# Reading a minibinder's interface with an ABC transporter domain

The starting design is a 64-residue helical minibinder set against an ABC transporter domain-containing protein from Streptosporangiales.

Target sequence: MDMTLGAGDVVEIVGPNGTGKSTLLRLLAGLLRPVRGAVEDRPPVVGYAPERFPAAQPFTVAGYLRHMAAIRKVAPGDVGEWTDRLGMDQLLGQRLPDLSKGSAHKVGLAQALLCRPGLLVLDEPFAGLDAATRAELPVVIAEVSARGGTVVVSDHQGDLRGLPGMRRYEVADRSVREAAAGTGPEPERLAVLEVDVPASEAARLARRLRADGYTVRTGLAPSVPVSGERDAPDVRDLGASDVGDSRVGPRSGEAS

Starting binder: MSEEEKELESLKELLKNPELVFQIPRDIKEEILSGKDEQERAEKLLKVIKEEAKKFKEKEEKKR

Co-folded model of the target and the binder:
């Protein structure tokens, strides 16, 4: 098994549960030593967010993150940046054992991001997150990538679809191979919706849709032929096929 | 139980979790894990935390 990861790569690891994705992520991060083979040229600063954050320690969230920042020599102000971006301000006084699974997951994300890693390894990072944080995480991943960091993510829900240049690897029965488009576990099929909007609203709507996790492209609306396509011979007349439904899109709240 | 004793018990629990110990830089980790028992390891970790926090406080004062 050979994987080659470069600066700025965003890599998705896919496969059924129980096929060794978390083990592969731990090997890549350096938590585990390989029985056979080697991981070469790992960046010296690695951020790792496990699928399940171990929250048994009786720290407050603020206390834990402050300690991890001190250990990793991160300025206290940088901690505040992450807790703000991940929507953790109301959590800071809570004790780790009292957190919900989703809130504990945010602590795991924050601590992995504190060190500005050259390699960021995220195990099911979208699971259990609220909508705002789920929308913010791809932005954070893109920022790490843009500054030359490598990001490796396990994600079976497809929340990273639409990031430019994302690579995908499949894990099956102790093997890993890079997937071509459409060759992995059957992904959710995608539909393309084309929506005609006033040009003055396009940027606002695009930001809102992107915040909800959709890939959005904008451009001039094409001309369409209209008259000949409505002469369908339907004796029951239970609704025309091209009415209205094709113009409804989900809401987006992202500003950027 | 004193505040320091509560802190040390929390650090002992932290040190039982490999996924959290991983977050500690290698040079610091080697020093901490040289401790003979859980108490000594937690004390070494607390000492590092206090030293690093002090360094940032001194840096901020110099910038002013």
């Amino acid at each position: 098994m050979d994987m080659t990861l470069g600066a700025g790569d965003v890599v998705e690891i896919v496969g059924p549960n129980g096929t060794g994705k978390s083990t592969l992520l731990r090997l890549l991060a350096g938590l585990l030593r390989p029985v056979r083979g080697a991981v070469e040229d790992r960046p010296p600063v690695v951020g790792y967010a496990p699928e399940r954050f171990p929250a048994a320690q009786p720290f407050t969230v603020a206390g834990y993150l402050r300690h991890m920042a001190a250990i990793r020599k991160v300025a206290p102000g940088d901690v505040g940046e992450w807790t703000d971006r991940l929507g953790m301000d109301q959590l800071l006084g809570q004790r780790l054992p009292d957190l919900s699974k989703g809130s504990a997951h945010k602590v795991g994300l924050a601590q992995a991001l504190l060190c500005r890693p050259g390699l960021l390894v995220l195990d099911e990072p979208f699971a259990g997150l609220d909508a705002a944080t789920r929308a913010e995480l791809p932005v954070v991943i893109a920022e790490v990538s843009a500054r030359g960091g490598t990001v490796v993510v396990s994600d079976h829900q497809g929340d990273l679809r639409g990031l430019p240049g994302m690579r995908r690897y499949e894990v099956a029965d102790r093997s890993v191979r890079e997937a071509a488009a459409g060759t992995g576990p059957e992904p959710e099929r995608l539909a393309v919706l084309e929506v005609d909007v006033p040009a003055s609203e396009a940027a606002r709507l695009a930001r809102r849709l992107r915040a909800d996790g959709y890939t959005v492209r904008t451009g001039l609306a094409p001309s369409v032929p209209v008259s000949g396509e409505r002469d369908a011979p339907d004796v029951r007349d239970l609704g025309a096929s091209d009415v209205g439904d094709s113009r409804v899109g989900p809401r987006s709240g992202e500003a950027s | 139980m004193s505040e320091e004793e509560k802190e040390l018990e929390s650090l002992k629990e932290l040190l039982k979790n490999p996924e959290l110990v991983f977050q500690i830089p290698r040079d610091i980790k080697e020093e901490i894990l040289s401790g003979k028992d859980e108490q000594e390891r937690a004390e070494k970790l607390l000492k590092v935390i206090k030293e690093e926090a002090k360094k940032f406080k001194e840096k901020e004062e110099k910038k002013r």

The binder's first helix lies along the target's Gln57, Pro58 and Phe59, reaching Tyr64 and His67. In its second helix, Phe22 rests on a largely nonpolar patch around the target's Leu31, Val46 and Tyr48, with Gln23 making hydrogen bonds next door. The fourth helix covers the target from His67 to Pro76.

All the structures and binding outcomes here are computed, and none has been measured. Each round alters the template, meaning the best design so far, and is compared with it.

## The first two helices and the loop between them

Round 1 puts isoleucine in place of Glu13 and glutamate in place of Gln23. The modelled interaction gets much weaker. In the template, Glu13 leans on the target's Gln57, while Gln23 hydrogen-bonds to Arg72 and the backbone of Tyr48 and touches Met68 and Gln111. The variant has no reliable pose. Glutamate lacks glutamine's hydrogen-bond-donating amide, which may matter, but the two substitutions cannot be judged separately.

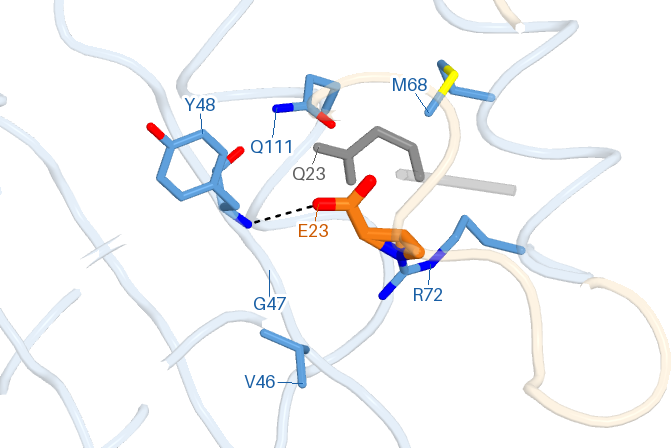
Glutamate (orange) in place of Gln23 (gray), with target residues in blue, including Tyr48, Met68, Arg72 and Gln111. These views use one predicted model apiece and draw its polar contacts as dashes; the text follows the consensus of the predictions, so the two can differ.

Round 2 tries isoleucine in place of Ser10, and the result is inferior by the score. Serine sits against the target's Pro58 and Phe59, whereas isoleucine reaches only Phe59. Along the same helix, Glu7, Leu11 and Glu13 lose their packing against His67, Phe59 and Gln57, respectively. The branched side chain may be too bulky to let the helix lie close.

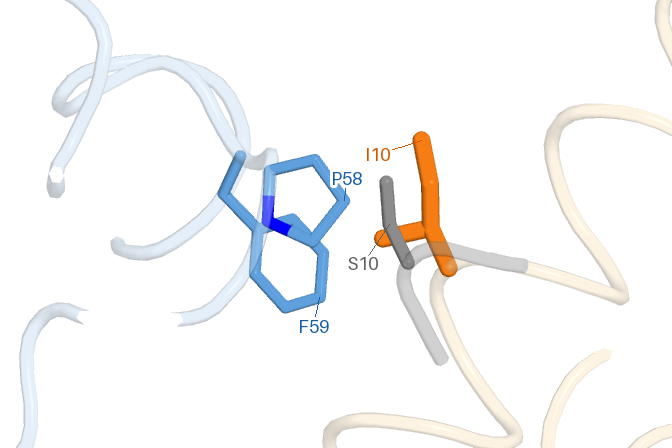
Isoleucine in place of Ser10, beside the target's Pro58 and Phe59.

With phenylalanine in place of Asn17, round 3 is far less likely to bind, by the model. The asparagine belongs to a binder loop and touches the target's Pro54. No dependable pose emerges for the variant, so it is only a guess that this loop accommodates a large, wholly nonpolar ring poorly.

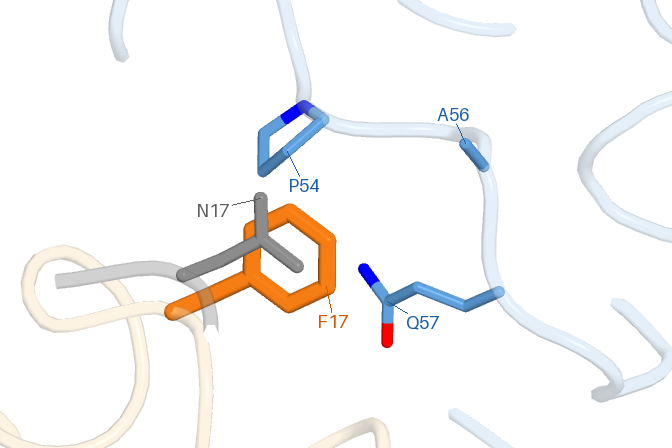
Phenylalanine in place of Asn17, near the target's Pro54, Ala56 and Gln57.

## Beside the target's Lys73

Round 4 brings lysine in place of Glu52, on the fourth helix. The score is essentially unchanged, and the template stays. Glutamate lies against the target's Ala70 and Lys73. Lysine keeps the Ala70 contact but puts a positive charge near Lys73. That this reversal costs so little suggests that charge matters little here.

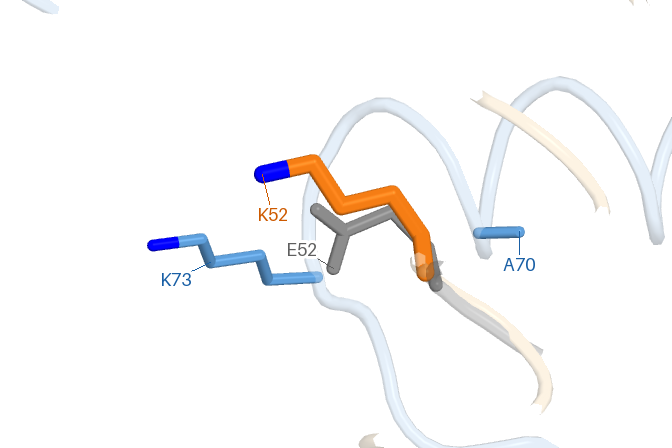
Lysine in place of Glu52, with the target's Ala70 and Lys73.

## Along the target's Pro54 to Phe59 loop

Alanine in place of Ser10, in round 5, is predicted to stabilize the complex. Alanine keeps both Pro58 and Phe59 as partners, and elsewhere the binder's Pro25 gains the target's Arg72 and its Ile28 gains Ile71. A methyl group plausibly suits this tight, nonpolar spot better than a hydroxyl or a branched chain, and alanine also favors a helix. Ala10 joins the template.

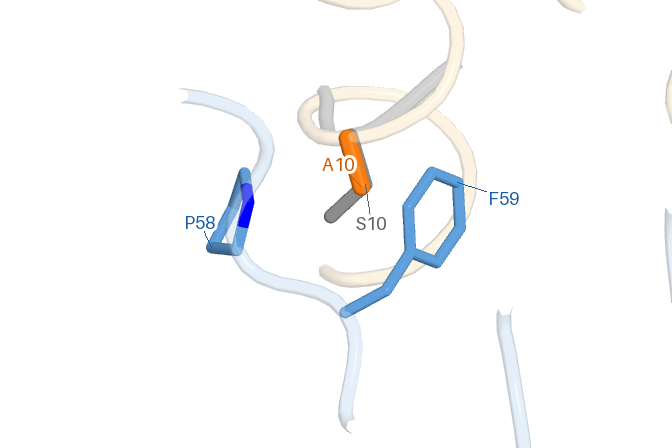
Alanine in place of Ser10, next to the target's Pro58 and Phe59.

Round 6 places histidine at the position of Asn17, and the modelled interaction holds about steady. Histidine touches the target's Pro54 just as asparagine does. The binder's Gln23 gains a hydrogen bond to Gln111 but leaves Met68, and its Glu19 loses both Pro50 and a salt bridge to the target's Arg26. Histidine may be tolerated because it is smaller and more polar than phenylalanine. The template keeps Asn17.

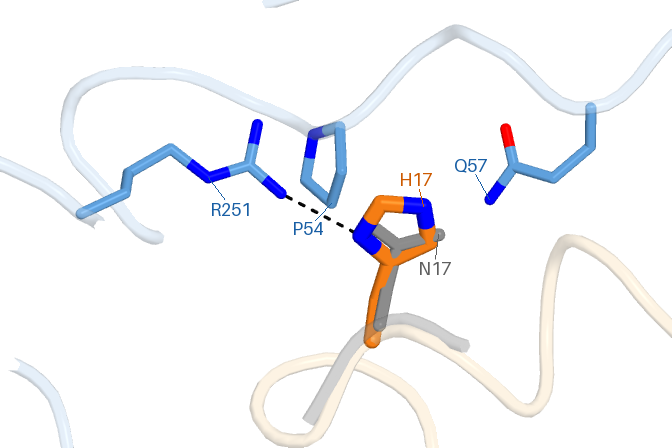
Histidine in place of Asn17, with the target's Pro54, Gln57 and Arg251.

## Between the target's Tyr48 and Arg72

Round 7 combines aspartate in place of Glu13 with glutamate in place of Gln23. The pair is computed to be strongly unfavorable. The template's Glu13 rests on the target's Ala56 and Gln57, and its Gln23 bonds to Tyr48 and Arg72, but the variant cannot be placed with confidence. Glu23 is common to this round and round 1, which makes it the suspect, although it is never tested alone.

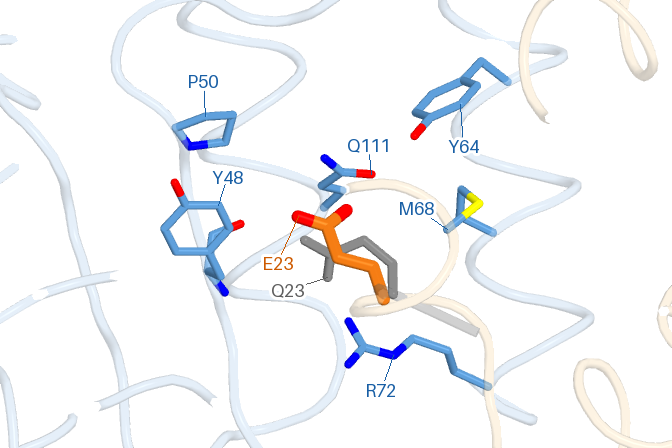
Glutamate in place of Gln23, with the variant laid onto the earlier design's pose, among the target's Tyr48, Tyr64, Met68, Arg72 and Gln111.

Round 8 tests arginine in place of Gln23, which proves far inferior by the score. Arginine hydrogen-bonds to the target's Gln111, but the bonds to Arg72 and the Tyr48 backbone disappear, and its positive charge sits close to that of Arg72. A new salt bridge from the binder's Asp27 to Lys73 does not compensate. The site appears to want a neutral amide, able to both donate and accept hydrogen bonds.

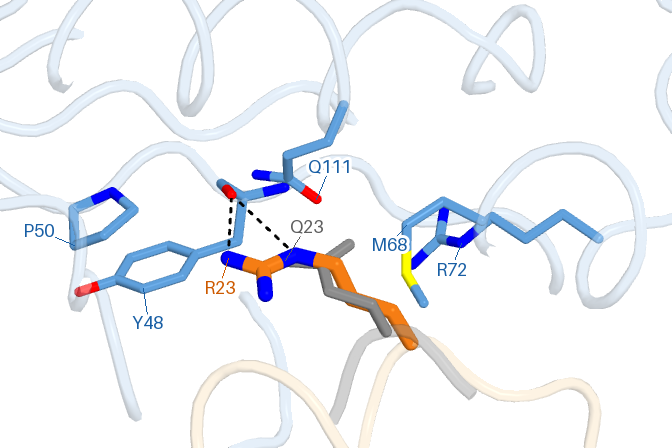
Arginine in place of Gln23, near the target's Tyr48, Met68, Arg72 and Gln111.

## Along the fourth helix

In round 9, proline in place of Glu38 is computed to be roughly neutral. Neither residue makes a lasting contact with the target. The position lies early in the fourth helix, where proline is generally easier to accommodate. The substitution is not kept.

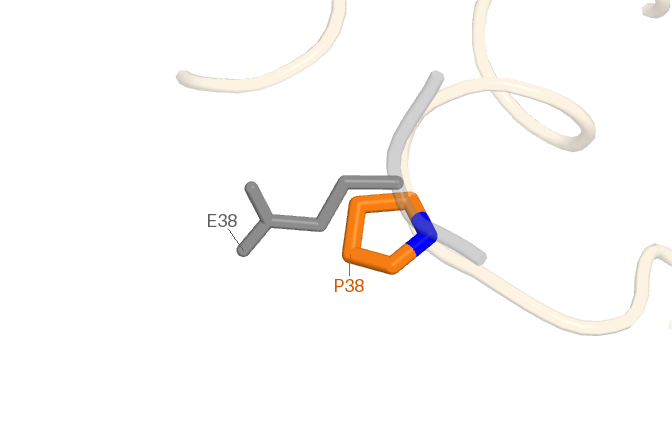
Proline in place of Glu38, with no target residue close enough to draw.

Round 10 has valine in place of Ile49, and the modelled interaction gets stronger. Isoleucine packs against the target's His67 and Ile71, and valine, one carbon smaller, keeps both and adds Ala70. Farther away, the binder's Leu20 reaches Tyr64, Leu14 leaves Phe59, and Gln23 trades packing on Met68 and Gln111 for packing on Tyr48 and a hydrogen bond to Gln111. The smaller side chain may let the helices settle together more snugly. Val49 is carried forward.

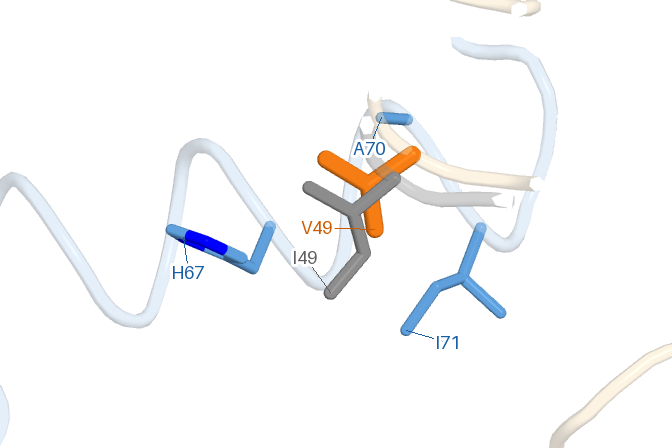
Valine in place of Ile49, against the target's His67, Ala70 and Ile71.

## From the target's Pro58 to Pro76

Glutamine in place of Leu14, the substitution in round 11, is predicted to destabilize the complex severely. Leucine sits on the ring of the target's Tyr64, and with glutamine no trustworthy pose is found. A polar amide is probably a poor stand-in for this hydrophobic contact.

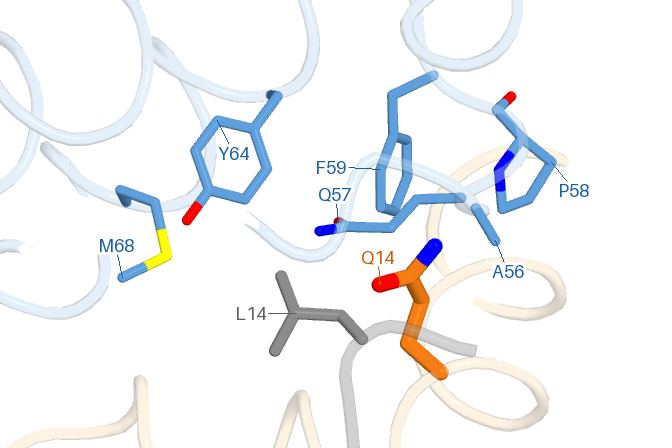
Glutamine in place of Leu14, with the target's Phe59, Tyr64 and neighboring residues.

Round 12 introduces tyrosine in place of Glu52, leaving the design about as likely to bind, by the model. Tyrosine keeps the contacts with the target's Ala70 and Lys73 and adds a hydrogen bond to the backbone of Val74. Meanwhile, the binder's Phe56 loses Val74, so gain and loss may cancel. The template is unchanged.

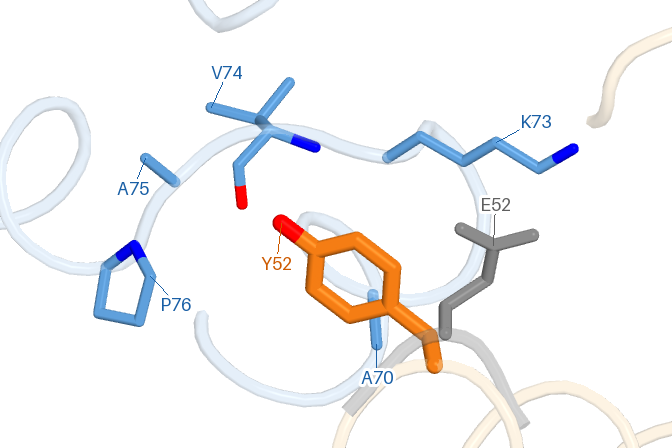
Tyrosine in place of Glu52, beside the target's Ala70 and Lys73 through Pro76.

Round 13, with proline in place of Ala10, is computed to be highly unfavorable. Proline still touches the target's Pro58 and Phe59, but the binder's Glu7 loses both its hydrogen bond and its packing with His67, and Glu19 leaves Pro50. Added packing by Leu14, Leu20 and Gln23 does not make up for this. Proline has no backbone NH and likely distorts the middle of the first helix, so small size alone seems insufficient here.

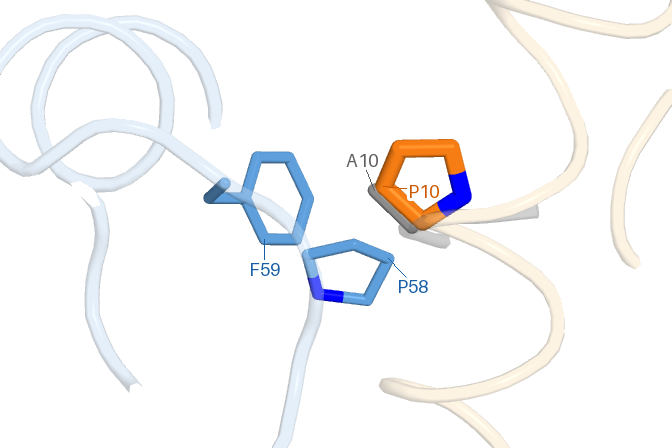
Proline in place of Ala10, by the target's Pro58 and Phe59.

## The first loop and the fourth helix

Round 14 pairs histidine in place of Asn17 with methionine in place of Glu52, and the design is superior by the score. Both keep their predecessors' target partners, Pro54 for His17 and Ala70 and Lys73 for Met52. The only added contact is from the binder's Glu19 to Pro54, so the contacts explain little. Methionine could suit Ala70 and the hydrocarbon stem of Lys73. However, it is never tried alone, and histidine's neutral result came on an earlier template, so the credit stays with the pair. Both enter the template.

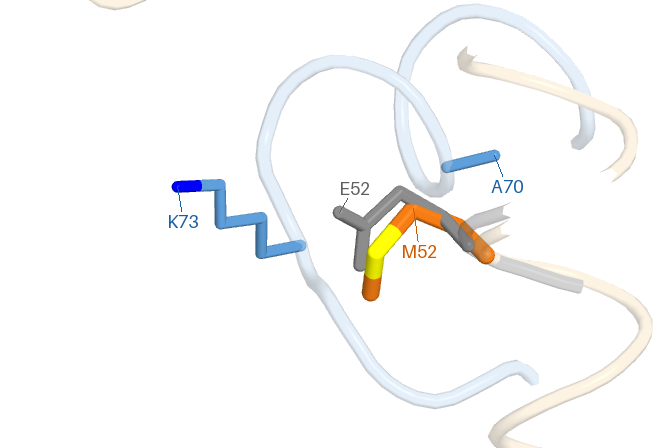
Methionine in place of Glu52, with the target's Ala70 and Lys73.

Round 15 puts proline in place of Glu38 on this updated template, and the modelled interaction scarcely changes. As before, neither side chain engages the target steadily, and Glu38 stays.

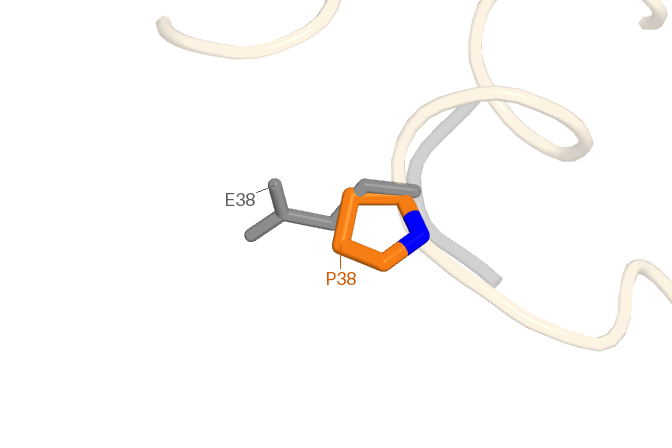
Proline in place of Glu38, with no target residue near enough to be shown.

## What this target wants from a binder

The best design is the one from round 14, carrying Ala10, His17, Val49 and Met52. It is far superior to the start by the score, and its interface is predicted with confidence.

Final binder: MSEEEKELEALKELLKHPELVFQIPRDIKEEILSGKDEQERAEKLLKVVKEMAKKFKEKEEKKR

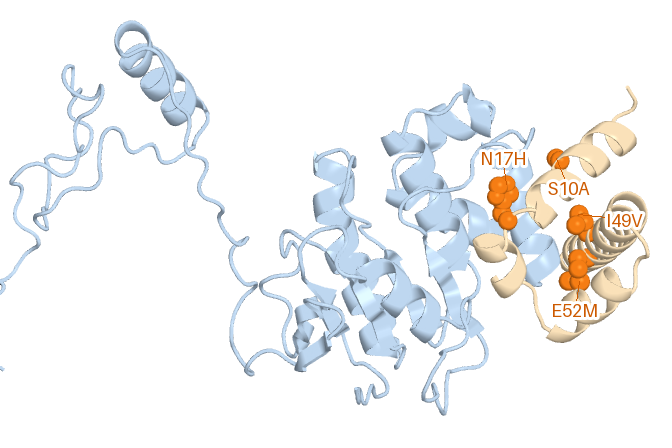
The whole final complex, with the target in pale blue, the binder in pale orange and the side chains that differ from the start as orange spheres.

The predictions favor close nonpolar packing around a well-placed amide. On the binder, that means a small, helix-friendly alanine at position 10 against the target's Pro58 and Phe59, leucine at 14 against Tyr64, and a compact valine at 49 against His67, Ala70 and Ile71. Position 23 does best with glutamine, hydrogen-bonding to Arg72, Gln111 and the backbone of Tyr48.

The binder's Phe22, on the patch around Leu31 and Tyr48, and its Phe56, along Lys73 to Pro76, make broad contacts in both the starting and final designs. Leu20 also stays on Phe53 and Pro54, though none of these three binder residues is tested by substitution. Position 17 accepts asparagine or histidine, and position 52 tolerates varied chemistry, with His17 and Met52 favored together. Proline at 38 makes little difference.

The predictions argue against isoleucine or proline at 10, polar glutamine at 14, phenylalanine at 17 and arginine at 23. Glutamate at 23 also looks risky, though that evidence comes only from paired substitutions.